# Fitting a nanobody to a bacterial esterase

A phenylalanine sits in a surface loop of this bacterial esterase, between an aspartate and a pair of leucines. Our starting binder, a 123-residue nanobody, meets it with its third variable loop, CDR3. Every structure and binding effect here comes from computation, not from the laboratory.

Target: MPLIHADFFSQALQLCVEVDVILPLRPWKGTGTRDDSRHPTLYLLHGLSDDHTIWQRRTSIERYVEEYDLAVVMPAVHRSFYTDMKAGYRYWTYVSEELPYVMRSLFPLSDKREDNFVAGLSMGGYGSFKLALSHPERFAAAASFSGALHMALAYQDPTPEWQAELNRIFGSLDEYQGSANDLFALAEQAKASGKPLPTLYAWCGTEDFLLPANHLFRDHAEKLGLPLTYREGPGDHSWKYWDEQIQVFLQMLPLKKLA

Starting nanobody: QVQLVESGGGLAQAGGSLRLSCAASGRTTDSYASAWFRQPPGKEREFVAAGPGSGKSAYYADSVKGRFTISRDNAKNTVYLQMNSLKPEDTAVYYCAAFTLARWFSGDGIMYWGQGTQVTVSS

Structure prediction before any mutation:
């Protein structure tokens, strides 16, 4: 199972960036010069305090995918919430446009909608649904594990430091609401577009501080008729549950065994 | 640790009112947000209201918007849910919850739950 640590200069960010990539590789049979397959791809997104390494450090993701024809791309976006930040760098442009271009240029990855998936936890759950709802024509399925699905709640009684960070990422609450960063607005737009919608899976622990956000988004998605499967169970905001939930999501995908 | 104790539940007639209280005790240095959830008979737990923050608006489930009001008395460290124009569908066990807002910054927040208080609305 190839594991690739890639460093490259991002034009969108004007920064060197890091990405970890798990690639499927069929065993060499003693003949042949290359495998021309284009692989289905999971973009696997980290949370607020994490980086591109965290899914490998906290889970057995490499072992979970080793038998399947599936590539896994794990980028780093720091604390950007996957946005073109109001006062910062263009991490949305990076993750939504440049990253797939670079990954497909460097590696044999499929660009077909049915072969592209996204998942993440916390901030990465927000990023996952932002990608899927902004570009329903690009992803077949998306998962959010304890996702930050209602960011307007984050504006209630913030510390001065948190308010300053929200301002750098999203701006004021008025600037956030209804914007391209507001998952509730994106859900409405995706439904109204008439495009085929990605399958959405959301999970949240019942002791997780993001439970109100997940309930509010679920109820909104249900009113709109989005294809959301929502589940919850005992658990706090910790990797134990996200390690379990990535395995649940992989079982929902139309993955083929690596021959 | 934060401990939450709900009170004020009971029997009401349709169209009536109840006021639930949630007294918080324990840690006093962290800023926290408050929420109310409910579990109707034979159904999953559902969100009711979150907030208010200091001078900020609250968020409500569509089924209760305009009828229920969440409020806070910081001097008493108590959160309230004023329930007006009650309907039989409001029958549920109501849970108070608290979660620390500072944990948004660190990304490791915890939600604390009360024991629940029964609300029954007869037609």
């Amino acid at each position: 199972m190839p594991l690739i640590h890639a460093d490259f200069f991002s034009q969108a960010l004007q920064l060197c960036v890091e990405v970890d990539v798990i690639l499927p590789l069929r065993p060499w049979k003693g003949t042949g010069t290359r495998d021309d397959s284009r692989h289905p791809t999971l973009y696997l997104l980290h949370g607020l305090s994490d980086d591109h390494t965290i899914w490998q450090r906290r889970t057995s993701i490499e072992r979970y995918v080793e038998e399947y024809d599936l590539a896994v791309v794990m980028p780093a976006v720091h604390r950007s919430f996957y946005t073109d930040m109001k006062a910062g760098y263009r991490y949305w442009t990076y993750v939504s446009e440049e990253l797939p271009y670079v990954m497909r240029s460097l590696f044999p990855l499929s660009d077909k909608r049915e072969d592209n998936f996204v998942a993440g936890l916390s901030m990465g759950g927000y990023g996952s649904f932002k990608l899927a709802l902004s570009h329903p024509e690009r992803f077949a399925a998306a998962a959010s594990f304890s996702g930050a699905l209602h960011m307007a709640l984050a504006y209630q009684d913030p510390t001065p430091e948190w308010q300053a960070e929200l301002n750098r990422i999203f701006g004021s609450l008025d600037e956030y609401q209804g914007s391209a960063n507001d998952l509730f607005a994106l859900a409405e737009q995706a439904k109204a577009s008439g495009k085929p919608l990605p399958t959405l899976y959301a999970w949240c622990g019942t002791e997780d501080f993001l439970l109100p956000a997940n309930h509010l988004f679920r109820d909104h998605a249900e009113k709109l008729g989005l294809p959301l499967t929502y589940r919850e169970g005992p658990g706090d905001h910790s990797w134990k549950y996200w390690d379990e939930q990535i395995q649940v999501f992989l079982q929902m995908l139309p993955l083929k065994k690596l021959a | 640790q934060v401990q939450l104790v709900e009170s004020g539940g009971g029997l009401a007639q349709a169209g009536g009112s109840l006021r639930l209280s949630c007294a918080a005790s324990g840690r006093t240095t962290d800023s926290y947000a408050s929420a109310w959830f409910r579990q109707p008979p034979g159904k999953e737990r559902e969100f009711v209201a979150a907030g208010p923050g200091s001078g900020k608006s609250a968020y409500y489930a569509d089924s209760v918007k305009g009828r229920f009001t969440i409020s806070r008395d910081n001097a008493k460290n108590t959160v309230y849910l004023q329930m007006n124009s009650l309907k039989p569908e409001d029958t549920a066990v109501y849970y108070c919850a608290a979660f620390t807002l500072a944990r948004w910054f660190s990304g490791d927040g915890i939600m604390y739950w009360g024991q629940g208080t029964q609300v029954t609305v007869s037609s």

Numbering runs sequentially along each chain, without an antibody scheme. Mutated residues belong to the binder, and the residues they contact to the target. Each candidate modifies the working design, the best so far.

## Candidate 1

p.Ser31Asn changes a CDR1 residue grazing Asp157. In CDR3, p.Phe99Asp removes a ring against Phe209 and Pro212, and p.Leu101Lys a side chain against Gln156 and Asp157. Engagement with the target likely fades. Asp99 loses Pro212, and Lys101 finds no lasting partner. Charge probably suits these largely nonpolar surroundings poorly.

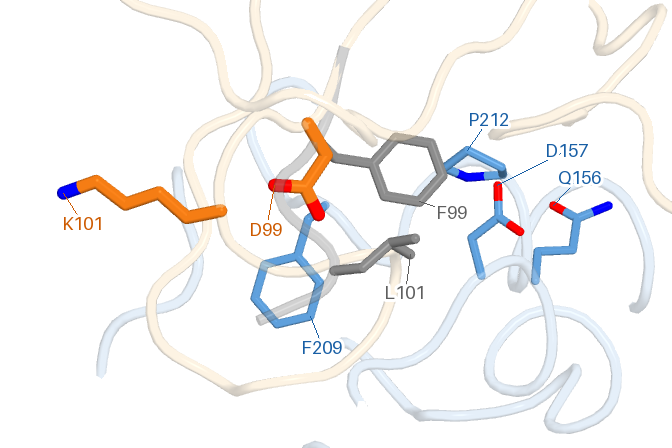
p.Phe99Asp and p.Leu101Lys near Gln156, Asp157, Phe209 and Pro212, with old side chains gray, new ones orange and target residues blue. Only one of the repeated predictions is pictured each time, with dashes for its possible hydrogen bonds; some don't hold up in repeat predictions, and the text doesn't count them.

## Candidate 2

p.Ser54Ile in CDR2 and p.Ser106Asp in CDR3 replace serines with backbone hydrogen bonds to Asp157 and Ser49, respectively, while p.Phe99Met swaps the ring beside Phe209. The predicted hold is much looser. Ile54 and Met99 keep their predecessors' partners, but Asp106 lets go of Ser49, one possible cause.

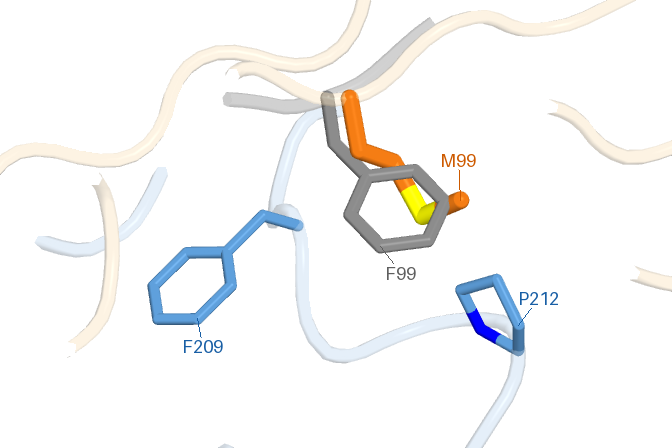
p.Phe99Met beside target Phe209 and Pro212.

## Candidate 3

p.Ala50Arg enlarges a CDR2 residue skimming Leu153 and Gln156. With it come p.Leu101Met, beside Gln156 and Asp157, and p.Trp104Ile, replacing a ring among Met151, Ala154, Trp162, Phe209 and Leu210. The model suggests far poorer binding. Arg50 hydrogen-bonds to Gln156, but Ile104 keeps only Phe209 and Met101 merely brushes Gln156. The tryptophan's hydrophobic pocket seems left underfilled.

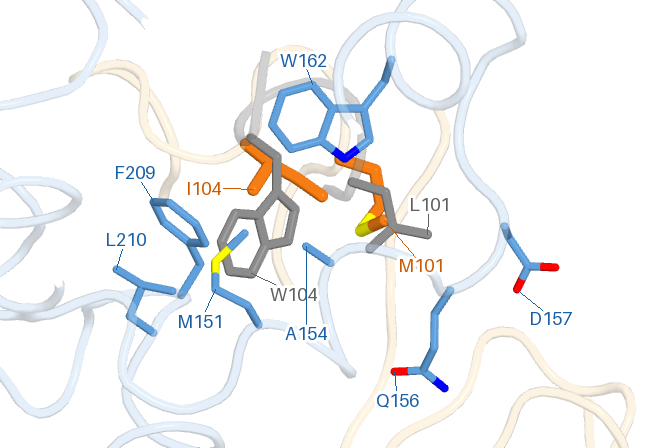
p.Trp104Ile and p.Leu101Met near target Ala154, Trp162, Phe209 and Leu210.

## Candidate 4

p.Ser31Val, p.Arg103Phe and p.Gly109Gln alter light contacts: position 31 with Asp157, and the two CDR3 positions with Phe209, Gly109 also with His237. Judged against the working design, the modelled hold is far looser. No reliable binding pose emerges, so contacts cannot explain the result.

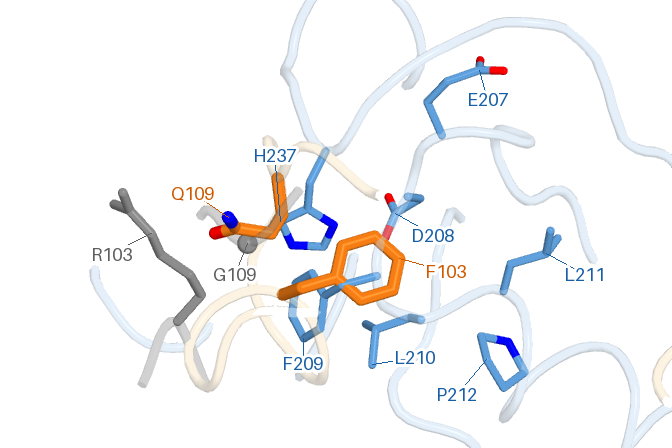
p.Gly109Gln and p.Arg103Phe, laid onto the earlier design's pose, near target Phe209 and His237.

## Candidate 5

p.Tyr59Arg replaces a CDR2 ring lying against His150, Leu153 and Leu216. In CDR3, p.Phe105Ala removes a ring touching Glu161 and Trp162, and p.Gly107Ser changes a residue whose backbone bonds to His237. Predicted binding is inferior. Arg59 hydrogen-bonds to His150 but loses Leu153, while Ala105 and Ser107 make only faint contact. One new bond probably cannot repay these losses.

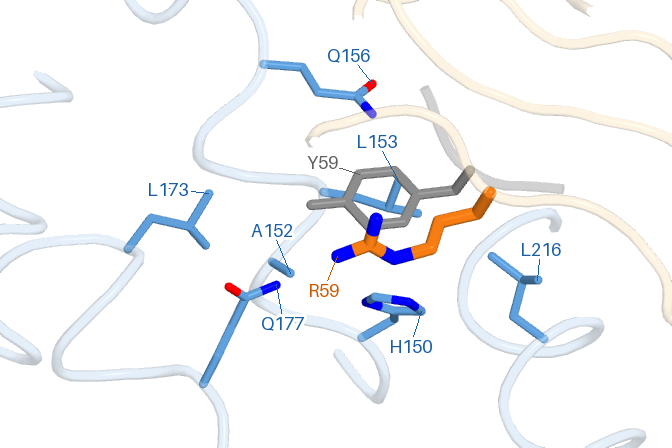
p.Tyr59Arg among target His150, Leu153 and Leu216.

## Candidate 6

p.Pro52Gly changes a CDR2 residue grazing Asp157. p.Asp108Gly and p.Ile110Lys change CDR3 residues grazing Phe209 and, respectively, His237 and Glu207. Engagement likely intensifies, and all three mutations enter the working design.

Lys110 forms a salt bridge with Asp236, Gly108 makes no lasting contact, and binder Lys56 now meets Gln156. Removing a negative charge and adding a positive one plausibly suits this acidic edge, though no mutation is tested alone.

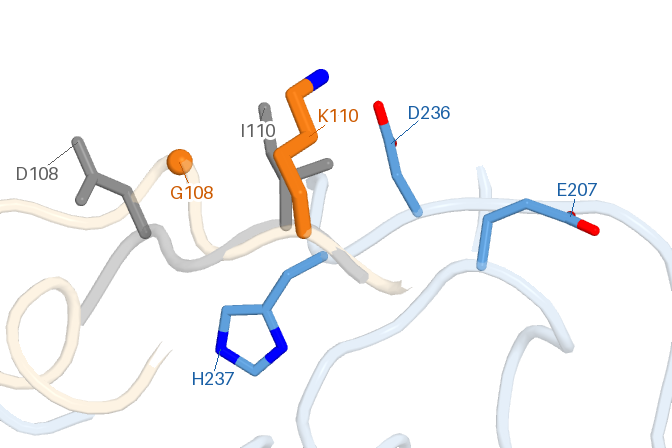
p.Ile110Lys and p.Asp108Gly near target Glu207, Asp236 and His237.

## Candidate 7

p.Gly52Thr and p.Leu101Gln change residues beside Gln156. p.Trp104Val removes a ring that now reaches Leu48, Phe81 and Ala148 as well as Met151, Trp162, Phe209 and Leu210. The computed hold loosens. Val104 retains only Phe209, and Gln101 bonds to the backbone of Leu153. A polar glutamine is probably no substitute for the lost hydrophobic packing.

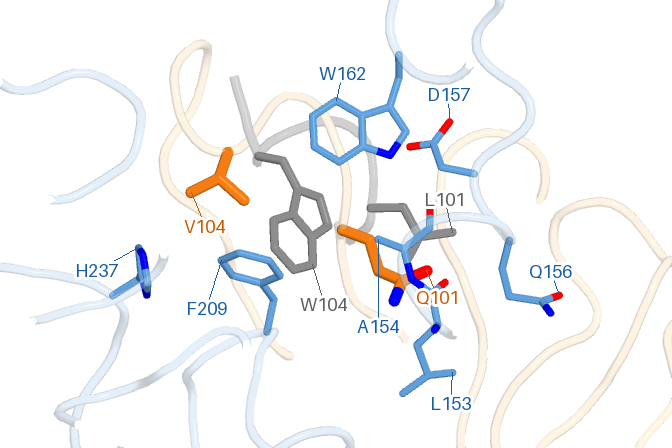
p.Trp104Val and p.Leu101Gln near target Leu153, Trp162 and Phe209.

## Candidate 8

p.Leu101Met, beside Gln156 and Asp157, joins p.Trp104Met in the pocket and p.Phe105Ala, which removes a ring against Arg79 and Trp162. The prediction suggests essentially unchanged binding, so the working design stays. Met101 reaches Ala154, Trp162, Phe209 and Leu210, while Met104 covers Leu48, Phe81 and Ala148. Two flexible side chains apparently share the tryptophan's job.

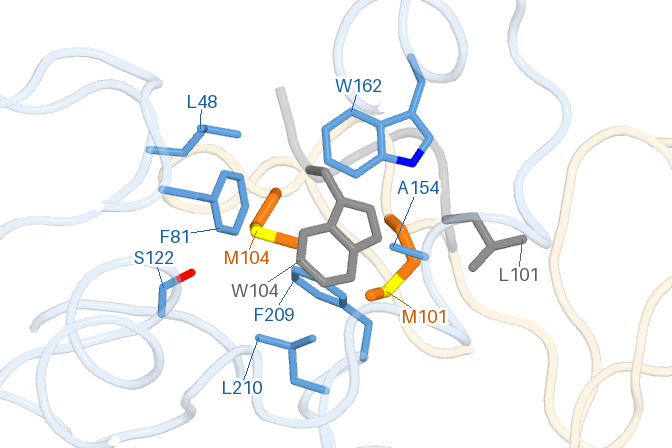
p.Trp104Met and p.Leu101Met among target Leu48, Phe81, Trp162 and Phe209.

## Candidate 9

p.Tyr59Asn removes the ring against His150, Ala152, Leu153 and Leu216. p.Leu101Phe enlarges the neighbor of Gln156 and Asp157, and p.Met111Ile alters a CDR3 residue lying along Glu207, Asp208, Leu211 and Pro212. The predicted hold is looser. Phe101 enters the pocket, but Asn59 keeps only a hydrogen bond to His150, Ile111 loses Leu211, and binder Lys110 loses its salt bridge. These losses may outweigh the gain.

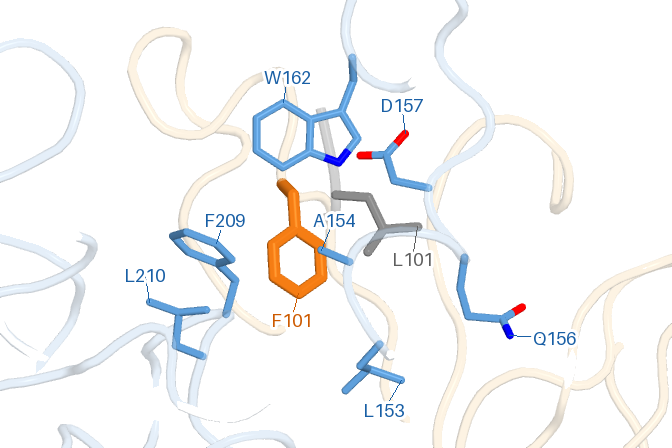
p.Leu101Phe among target Leu153, Trp162, Phe209 and Leu210.

## Candidate 10

p.Ala33Ile enlarges a CDR1 residue with no regular partner. p.Leu101Met again changes the neighbor of Gln156 and Asp157, and p.Trp104Ser removes the pocket's large ring. Modelled binding is superior, and all three carry forward.

Ile33 takes over Gln156 and Asp157. Met101 nestles among Leu153, Ala154, Trp162, Phe209 and Leu210, with a backbone hydrogen bond to Asp157. Ser104 touches Phe209, and binder Phe105 reaches Leu48 and Phe81. A small residue at 104 seemingly lets its neighbors fill the pocket. The gain comes despite losing the Lys110 salt bridge.

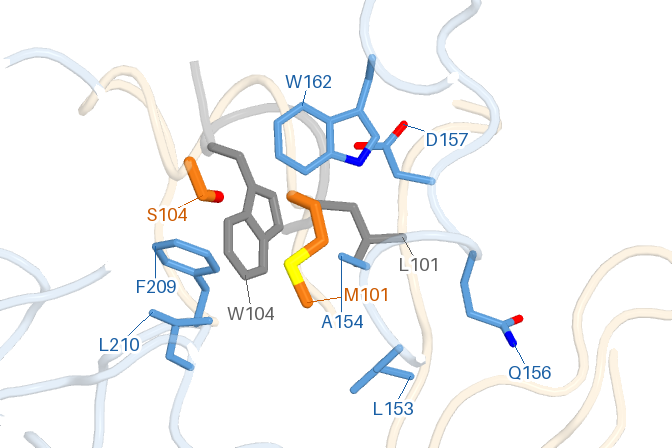
p.Leu101Met and p.Trp104Ser near target Leu153, Trp162, Phe209 and Leu210.

## Candidate 11

p.Asp30Glu in CDR1 and p.Gly51Glu in CDR2 change residues skimming Pro158 and Leu153/Gln156, respectively, while p.Ser104His enlarges the serine against Phe209. Engagement likely fades sharply. His104 leaves Phe209, neither glutamate finds a firm partner, and binder Met101 loses Leu153 and its Asp157 bond. Added bulk may disturb the new packing.

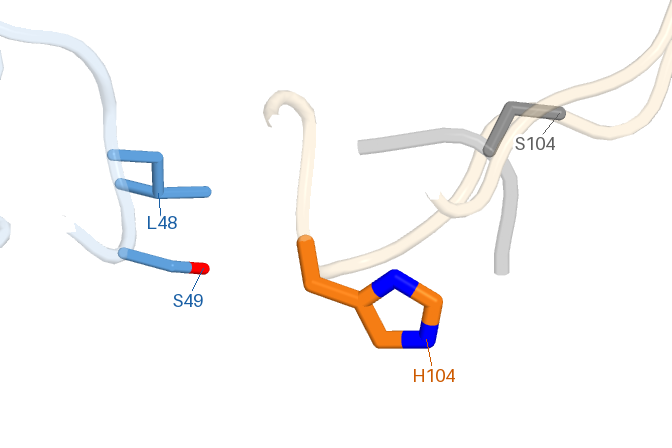
p.Ser104His near target Leu48 and Ser49, with the old binder laid onto the new pose.

## Candidate 12

p.Ser31Tyr, p.Ser104Tyr and p.Met111Tyr put rings at positions that respectively skim Asp157 through Thr159, touch Phe209, and meet Glu207 and Pro212. The computed hold slackens. Tyr31 settles against Asp157 and Pro158, but Tyr104 only grazes Phe209. Tyr111 gives up Pro212 and a backbone-to-backbone hydrogen bond with Glu207, plausibly loosening this end of CDR3.

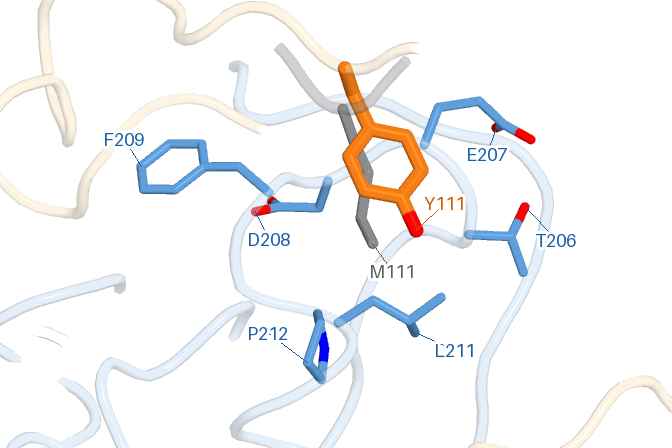
p.Met111Tyr beside target Glu207, Asp208, Phe209 and Pro212.

## Candidate 13

In CDR2, p.Gly51Ser alters a light contact with Leu153 and Gln156, and p.Ser57Arg a residue backbone-bonded to Gln156. p.Phe105Leu replaces the ring now among Leu48, Phe81, Ala148, Trp162, Phe209 and Leu210. The model suggests much poorer binding. Arg57 keeps its bond and adds Leu173, but Leu105 only brushes Ser49. Vacating the pocket is the likeliest cost.

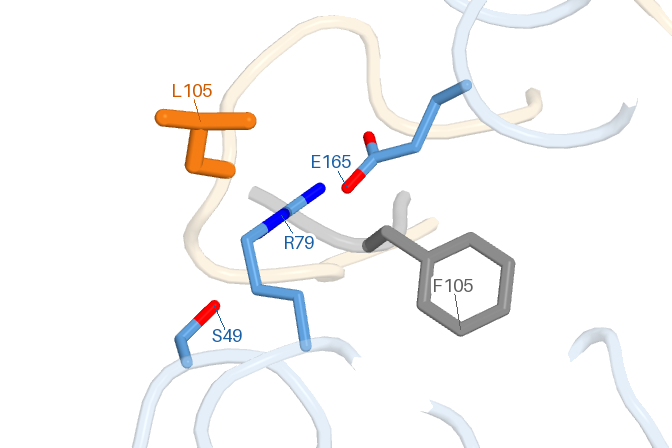
p.Phe105Leu near target Ser49 and Arg79, with the old binder laid onto the new pose.

## Candidate 14

p.Ser31Thr, p.Ile33Leu and p.Met111Leu are conservative swaps, respectively near Asp157, against Gln156 and Asp157, and against Glu207 and Pro212. The predicted hold is far looser. Leu33 trades Asp157 for Leu153, Leu111 loses Pro212 and the Glu207 backbone bond, and binder Met101 loses its Asp157 bond. Shape, beyond hydrophobicity alone, appears to matter.

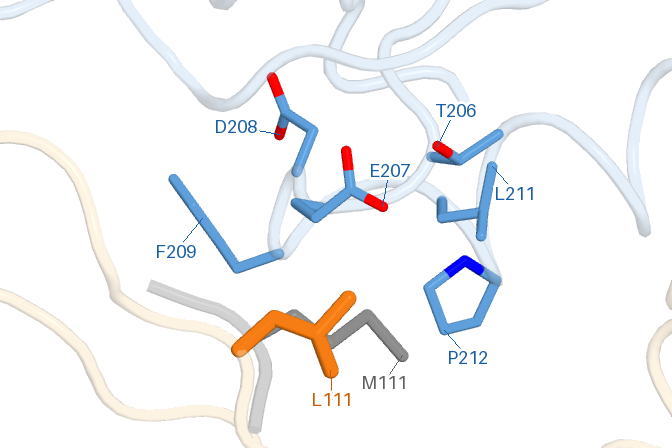
p.Met111Leu beside target Glu207, Leu211 and Pro212.

## Candidate 15

p.Ser31Thr and p.Gly53Ala alter faint contacts around Asp157 and Gln156, and p.Phe105Ala removes the ring in the pocket. Computed binding is inferior. Ala53 gains a backbone bond to Asp157, but binder Met101 loses its own and Ala105 has no stable partner. Candidate 8 tolerated this alanine, perhaps because Met104 covered Leu48 and Phe81, which serine does not reach.

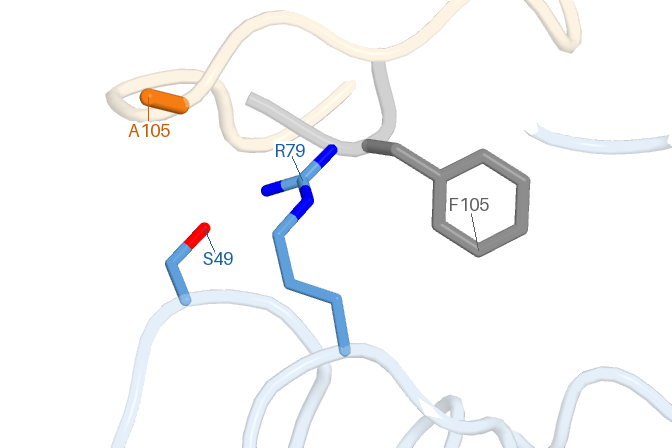
p.Phe105Ala near target Ser49 and Arg79, with the old binder laid onto the new pose.

## Candidate 16

p.Ser31Gly, p.Gly51Tyr and p.Gly53Ser change residues that lightly touch Leu153 or the stretch from Gln156 to Thr159. Engagement likely fades. None makes a firm contact, and binder Ala50 and Phe99 both lose Leu153. Ala50 loses it with every replacement of Gly51 tried, hinting that there is little room here.

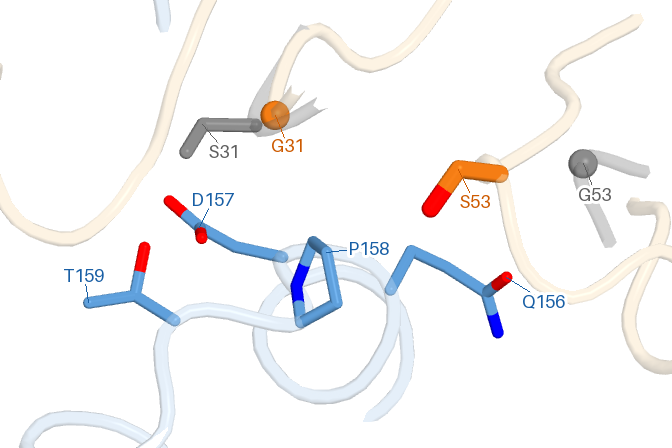
p.Ser31Gly and p.Gly53Ser near target Gln156, Asp157, Pro158 and Thr159.

## What this target wants

Candidate 10 is the best overall, with a confidently modelled interface and far better predicted binding than the start. It carries p.Ala33Ile, p.Pro52Gly, p.Leu101Met, p.Trp104Ser, p.Asp108Gly and p.Ile110Lys.

Final nanobody: QVQLVESGGGLAQAGGSLRLSCAASGRTTDSYISAWFRQPPGKEREFVAAGGGSGKSAYYADSVKGRFTISRDNAKNTVYLQMNSLKPEDTAVYYCAAFTMARSFSGGGKMYWGQGTQVTVSS

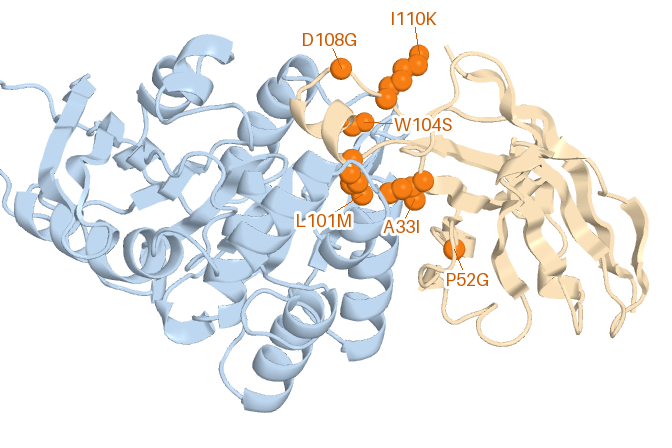
The final complex, with the target pale blue, the binder pale orange and side chains that differ from the start as orange spheres.

The predictions favor hydrophobic side chains filling the pocket around target Trp162, Phe209 and Leu210. The best arrangement pairs binder Met101 and Phe105 with a small Ser104. Around them, Ile33 covers target Gln156 and Asp157, aromatic Tyr59 and Phe99 meet Leu153, and Met111 touches Pro212 while bonding to the Glu207 backbone. Binder framework residues Phe37, Phe47 and Trp113, never varied, cover the target helix around Leu211 to Leu216.

Since mutations came in groups, individual preferences remain inferences. The predictions favor keeping binder Gly51 small and avoiding negative charge at 108, near the target's acidic edge. They disfavor charged or polar replacements at 99 and 101, swapping out Tyr59 or Met111, and, above all, removing a ring from the pocket without another hydrophobic side chain to take its place.